The target is the lipopolysaccharide export system protein LptA from Burkholderiales.

Target sequence: MTTQRSSSCAAWLLTAAMACMTLPTLAQTSQPSTQSNAAAPAGSSEQPAAEPDTLILSDTLDYDDIKKESIFTGNVIMTRGLMTLHADKLIMREDAEGFQHGTATVEQGKLVHIRQENPEEFEVIEAQGLRGEYNGKTEDLEMIGKAVITRYICGKPFDNIRGERVIYKQKTDTYQAFGGPNSAAAGGRVRSLAKPRASADKAAAECKQKSQ

Starting minibinder sequence: GKATKRIRFRDEDGEFEFNVELPSDDGNGYLALPDEQFQQLRELFRRFKEEFKDEPPDEEAKEAFERLVERLLNQ

A model of the two together, with the target as the first chain:
């Protein structure tokens, strides 16, 4: 009655389920700092304990354990929190420091589409281009080829940036844009429309008051 | 309905290809890959490869592995 190797595979799944129940947390007392008068929130808002799960739909998955690289191909839809991505191919890679990087591409005649909702700011960011690049270390989002990024506040457009490359820098809430032969703007140029910040802040405040 | 999805794993010893059947309400099956489940999938592949490093899996073993992957992806 020697057990087969397939039985060993089944035992792995059952064992993983049992490991889930071993963690009552914690007794983590906050370390007393010698600077107890510092009322500043000591890096607490930057704690990434609540990273959203990533869900990826595709027709195929190719995983390379040497490169730590996953390639999703065919009708790709990714959701992560309130971000949604549509592409024909998505490459996810973990770098040596553990940051995730992503590259999204499409077949000829199509565009990569990315939508990020920020409902606490009454904001939606929509981006499109022939290719999308995400750098998990800098948190920059770059759209390349026929690139357009639009910021909406309460459903109205406030920023619209067109170029061959348009970069949204999430950590600083700023844009960079570059022209070139595959620009979404005429003549290979950059076209930028941005309403004044005071106007955007007023629209968001009015939207917040109305929704209460 | 069902959708057939191809999954391929590659490491220093070679590559394996599996075809799994996933439920598809809109004609689109999907892979649910939260980080924990992706780690479980990688570990499942590692153990399968280690078990069969000296001789290749027969068809029955491949089908059993495919059903395990299907359960993992369907939760």
């Amino acid at each position: 009655m020697t057990t087969q190797r397939s039985s060993s595979c089944a035992a792995w799944l059952l064992t993983a389920a049992m490991a889930c129940m071993t963690l009552p947390t914690l007794a983590q007392t906050s370390q007393p700092s010698t600077q107890s008068n510092a009322a500043a929130p000591a890096g607490s808002s930057e704690q990434p304990a609540a990273e959203p799960d990533t869900l990826i739909l595709s027709d195929t998955l190719d995983y390379d354990d040497i490169k730590k690289e996953s390639i999703f191909t065919g009708n790709v839809i990714m959701t992560r929190g309130l971000m949604t991505l549509h592409a024909d191919k998505l490459i996810m890679r973990e770098d040596a420091e553990g940051f995730q990087h992503g590259t999204a591409t499409v077949e000829q005649g199509k565009l990569v589409h990315i939508r990020q909702e920020n409902p606490e700011e009454f904001e939606v960011i929509e981006a499109q281009g022939l290719r999308g690049e995400y750098n998990g270390k800098t948190e920059d989002l770059e759209m390349i080829g026929k690139a357009v990024i639009t910021r909406y506040i309460c459903g109205k457009p406030f920023d619209n940036i067109r170029g061959e490359r348009v970069i949204y820098k999430q950590k600083t809430d700023t844009y960079q844009a570059f022209g070139g032969p595959n620009s979404a703007a005429a003549g290979g140029r950059v076209r930028s429309l941005a309403k004044p910040r005071a106007s955007a802040d007023k629209a968001a405040a009015e939207c917040k008051q109305k929704s209460q | 309905g069902k959708a057939t999805k191809r999954i391929r794993f590659r490491d220093e010893d070679g590559e394996f290809e599996f075809n799994v059947e996933l439920p598809s309400d809109d004609g689109n099956g999907y892979l649910a890959l939260p980080d924990e489940q992706f780690q479980q999938l990688r570990e499942l592949f590692r153990r399968f490869k280690e078990e069969f490093k000296d001789e290749p899996p027969d068809e029955e073993a491949k089908e059993a592995f495919e059903r395990l992957v299907e359960r993992l992806l369907n939760q």

All structures here are computer models, and every effect on binding is predicted from them rather than measured.

Carrying R10K and P34T, the binder is predicted to bind far better than the starting design. K10 keeps the arginine's backbone hydrogen bonds to target Y63 and D65, while T34, like the proline, only grazes the target. The pose shifts, however, and binder L31, L33 and D35 now pair through their backbones with target S58, I56 and T54. Removing proline frees a backbone NH and may help this strand pair, though neither replacement is tested alone. Both are carried forward.

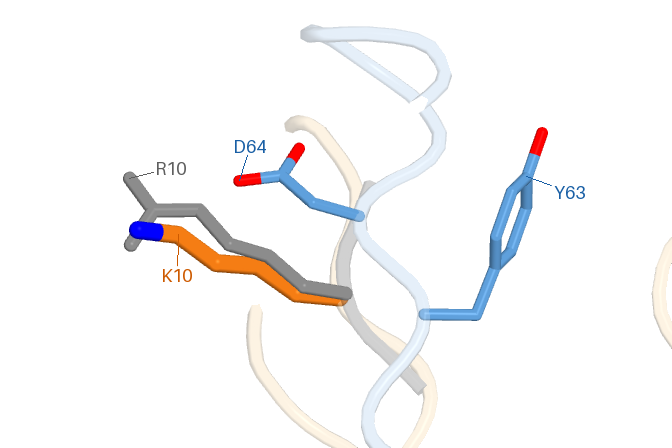
R10K beside target Y63 and D64, with the old side chain gray, the new one orange and target residues blue. Each close-up shows one of several predicted models, with close polar atoms joined by dashes; the text goes by what most predictions agree on, which may be fewer bonds.

For L31F with F38Y, predicted binding is lower than for the best design so far. F31 keeps the leucine's contacts and adds target D59. Y38 gains a hydrogen bond to target S70 and touches F72, but leaves L61 and Y63. As the pose shifts, binder K5 loses its salt bridge to D59 and binder R6 its backbone bond to L61. The larger side chains may disturb the strand pairing, and neither is kept.

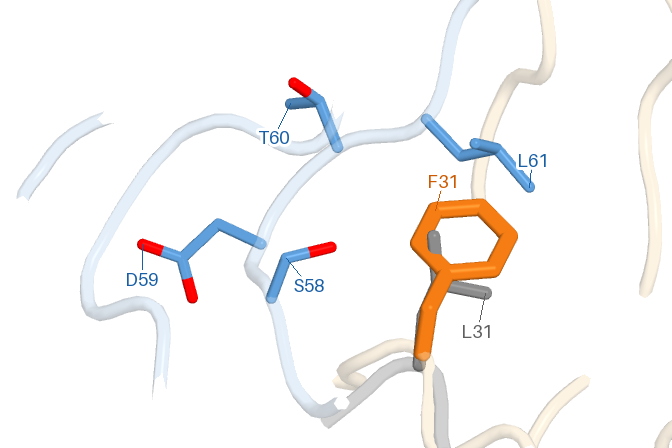
L31F with target S58, D59, T60 and L61.

The model estimates that E12D with L31Y greatly diminishes binding. Binder E12 had rested against target I66, and binder L31 against T60 and L61. The variant cannot be placed reliably, so its contacts are unknown. An aromatic ring may fit position 31 poorly, as the previous variant also hints.

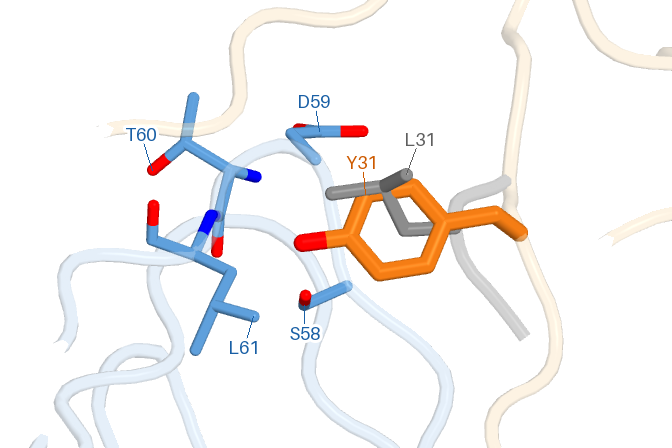
L31Y laid onto the earlier pose, near target S58, D59, T60 and L61.

If you make L33Q and L41F, predicted binding goes down sharply. Q33 retains the backbone bond to target I56, while F41 gives up the leucine's faint contact with target L61. The pose shifts and binder E12 leaves I66. These small losses hardly explain the drop, but polar glutamine may be ill suited to the greasy surroundings of target I56, L61 and F72.

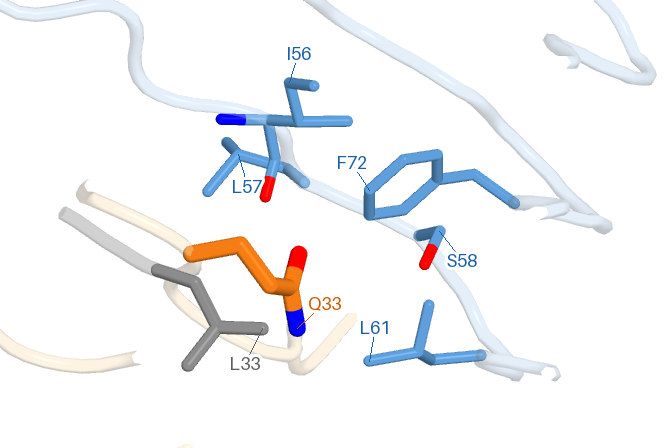
L33Q, with the old binder laid onto the new pose, near target I56, L61 and F72.

With R8G and L33Q, the predicted affinity falls steeply. Both positions keep their backbone hydrogen bonds, but G8 loses the arginine's side-chain contact and salt bridge with target D62. Binder R6 forms a bridge to D62 instead. Glycine's flexibility may weaken the strand, although L33Q, now in two poor variants, is equally suspect.

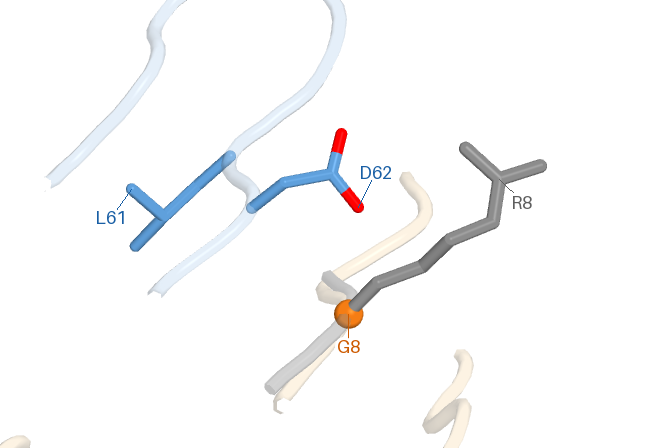
R8G, with the old binder laid onto the new pose, beside target L61 and D62.

Carrying K5M, E12K and D35S, the binder is expected to bind far worse than the best design so far. The replacements affect a salt bridge from binder K5 to target D59, the contact of binder E12 with I66, and the hydrogen bonds of binder D35 to T54. Serine removes a possible repulsion from target D53, but no dependable complex emerges, and the cause cannot be assigned.

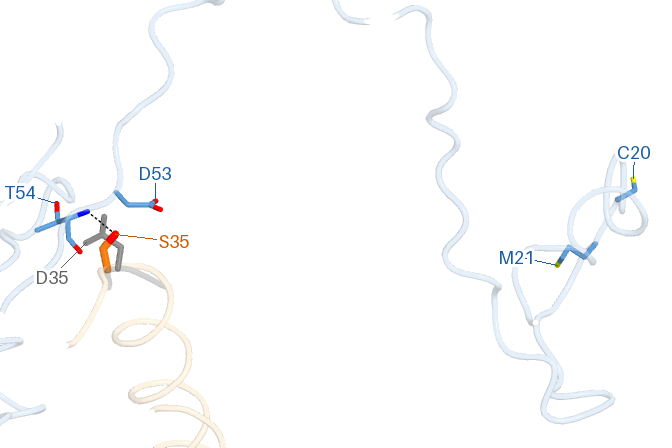
D35S near target C20, M21, D53 and T54.

For Y30R, F38M and R47A together, predicted binding is higher. Binder Y30 had simply leaned on target L57. R30 keeps that contact, reaches S58, forms a salt bridge with D59 and hydrogen bonds to the backbone of G74 and N75. Arginine's long, positive side chain suits an acid flanked by backbone carbonyls, making it the likeliest contributor.

M38 stays against target L61 and Y63 but leaves S70, and position 47 has no lasting contact before or after. In the shifted pose, binder R46 gains a salt bridge to target D65, while binder R42 loses its hydrogen bond to Y63. All three replacements join the best design so far.

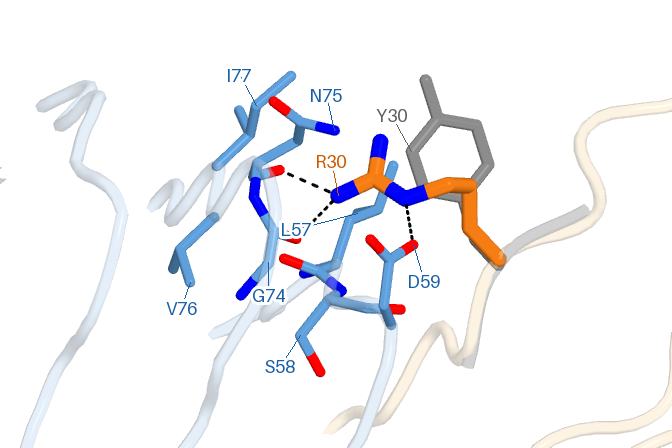
Y30R, with the old binder laid onto the new pose, among target L57, S58, D59, G74 and N75.

The model estimates that R8E with R42E greatly diminishes binding. Binder R8 had paired with target D62, and binder R42 had lain against Y63. The variant's position on the target is uncertain. Repulsion is a plausible cause, since both charge reversals bring negative charge toward a strand bearing D59, D62 and D64.

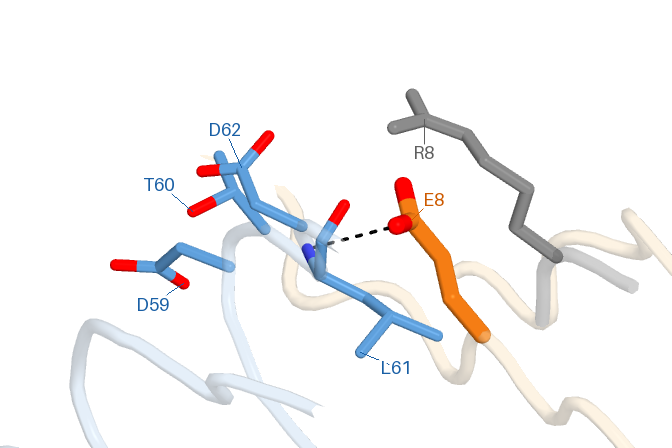
R8E beside target D59, T60, L61 and D62.

If you make F9V, L41F and L68I, predicted binding stays about the same. V9 still meets target Y63, so a ring seems unnecessary there. F41 again lacks a stable contact, and I68 adds target W12 to the leucine's contact with A16. The tolerance of L41F here points toward L33Q as the cause of their earlier joint loss. None of the three is adopted.

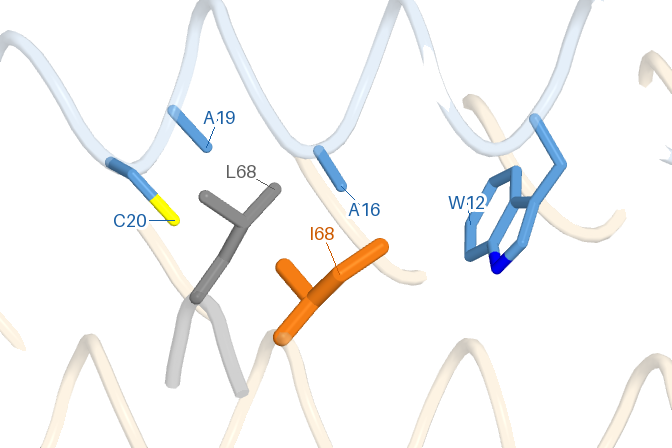
L68I beside target W12, A16, A19 and C20.

With E12N and A61S, the predicted affinity stays roughly where it was. N12 rests on target I66 as the glutamate did, suggesting that this contact needs no negative charge. Binder S61 brushes target C9, like the alanine, and also W12. The best design so far is unchanged.

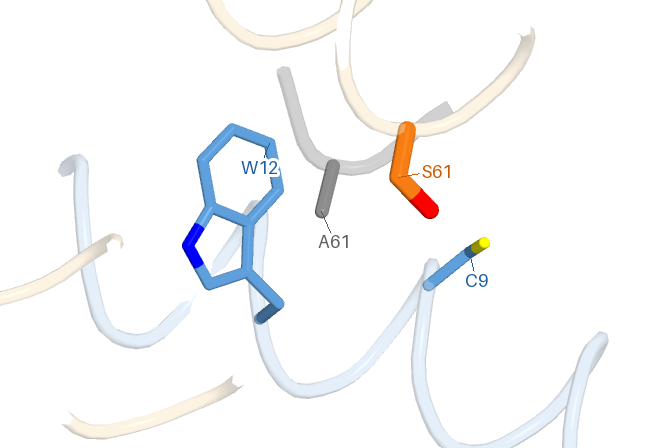
A61S near target C9 and W12.

Carrying R6H, R30D and M38Y, the binder is predicted to bind far worse, and it finds no trustworthy pose. The replacements remove the salt bridges from binder R6 to target D62 and from binder R30 to D59. Aspartate at 30 would repel D59 and cannot donate arginine's hydrogen bonds. Tyrosine at 38, where methionine had touched target L61 and Y63, also appears in a second weakened variant.

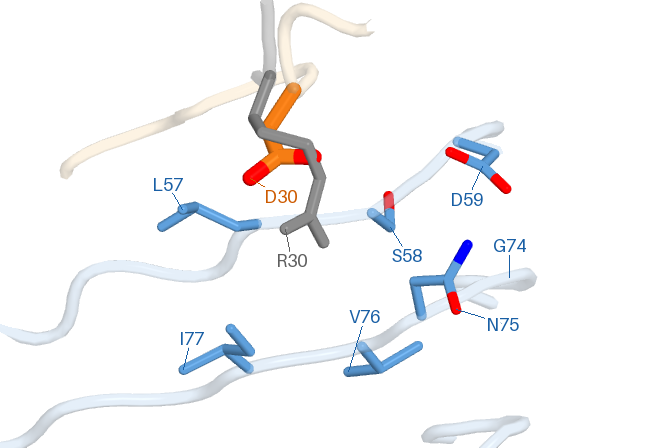
R30D among target L57, S58, D59, G74 and N75.

For K5A with L33I, predicted binding is essentially steady. A5 loses the salt bridge to target D59 and scarcely reaches that residue, so the bridge appears dispensable, perhaps because binder R30 also pairs with D59. I33 preserves the backbone bond to target I56 and, unlike glutamine, the leucine's hydrophobic character. Neither replacement is retained.

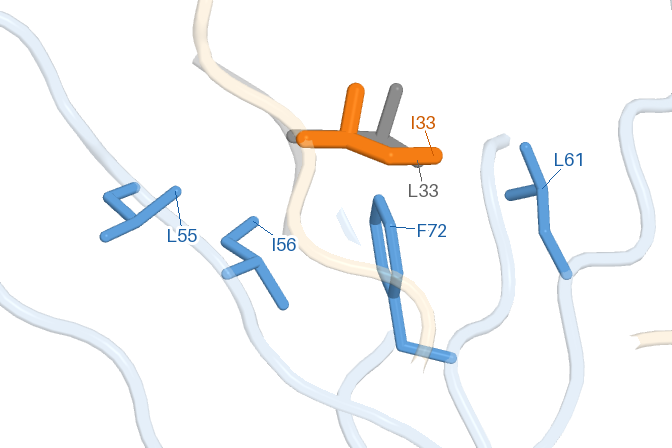
L33I, with the old binder laid onto the new pose, near target L55, I56, L61 and F72.

The model estimates that K5Y, R8N and L33Y together greatly diminish binding. Y5 loses the salt bridge to target D59, and N8 trades its bridge to D62 for a hydrogen bond. Y33 gains contacts with target L61 and F72, but binder R30 loses its links to D59 and G74, and binder L31 leaves T60. The bulky ring may dislodge this stretch of the binder. D59 is also left without either of its positive partners, which may matter more than losing K5 alone.

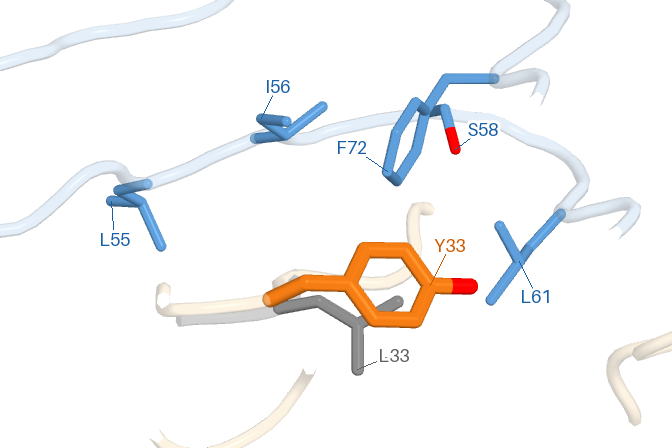
L33Y among target L55, I56, S58, L61 and F72.

If you make L31E, A32V and E60D, predicted binding goes down a long way. Binder L31 had covered target T60 and L61, binder A32 had touched L57, and binder E60 had only skimmed C9. No reliable arrangement is found for the variant. Glutamate at 31 is the main suspect, since it would put a charge against hydrophobic L61 and near acidic D59.

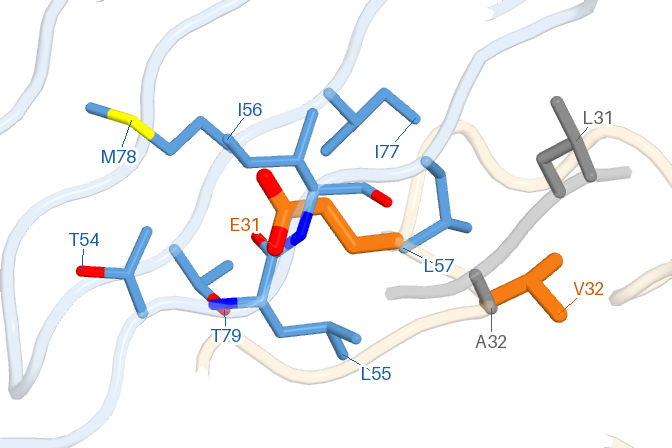
L31E and A32V laid onto the earlier pose, near target L55, I56, L57 and I77.

With R8L and L68I, the predicted affinity stays about where it was, and neither is carried forward. L8 keeps the backbone bonds to target L61 and Y63 and lies against D62 without a salt bridge. I68 moves from target A16 to L13. Position 8 therefore seems not to need a positive charge. Leucine may succeed by supporting the strand, which glycine and asparagine do less well, while avoiding glutamate's repulsion.

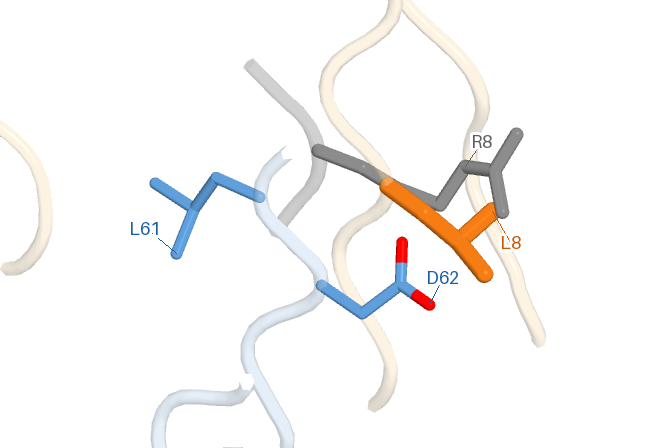
R8L beside target L61 and D62.

Carrying K2L and Q37K, the binder is predicted to bind better than the best design so far. Neither position holds a persistent target contact before or after. Elsewhere, binder L33 gains target L61 and F72, and binder M38 exchanges Y63 for F72, while binder A32 leaves L57. Closer hydrophobic packing may account for the gain, but the contacts do not show how the replacements produce it. Both are kept.

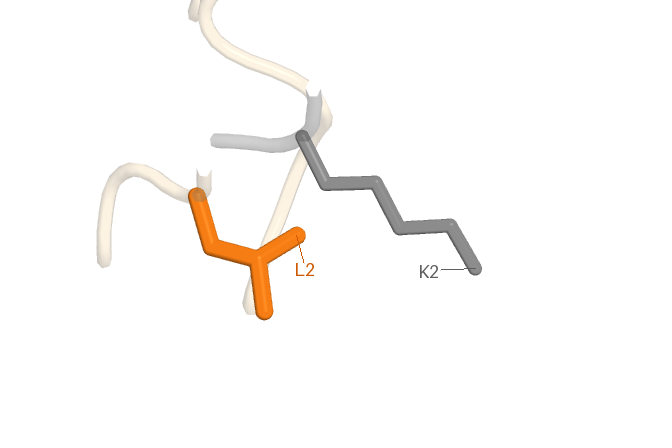
K2L, with no target residue close enough to be drawn.

This variant is the best overall. It carries K2L, R10K, Y30R, P34T, Q37K, F38M and R47A, and is predicted to bind far better than the starting design, through a confidently modelled interface.

Final sequence: GLATKRIRFKDEDGEFEFNVELPSDDGNGRLALTDEKMQQLRELFRAFKEEFKDEPPDEEAKEAFERLVERLLNQ

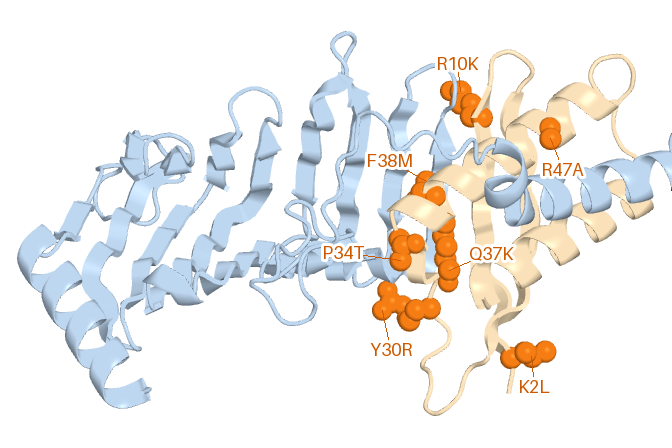
The whole final complex, with the target pale blue, the binder pale orange and side chains that differ from the start as orange spheres.

The predictions favor a binder that pairs backbone to backbone along the target's strands. Binder positions 6, 8 and 10 bond to target L61, Y63 and D65, while 31, 33 and 35 bond to S58, I56 and T54. The preferred side chains are arginine at 30, reaching target D59 and the G74 and N75 backbone, and moderately sized hydrophobic residues around target L61 and F72: leucine at 31, leucine or isoleucine at 33, and methionine at 38. Binder L44, A47, F48 and L68 add hydrophobic contacts with the target helix from W12 to A17, though their importance is little tested.

There appears to be room for alanine at binder position 5, leucine at 8, valine at 9 and asparagine at 12. The predictions argue against acids at 8, 30 or 31, glycine or asparagine at 8, aromatic rings at 31, glutamine or tyrosine at 33, and tyrosine at 38. Because every variant combines replacements, these preferences for individual positions remain inferences.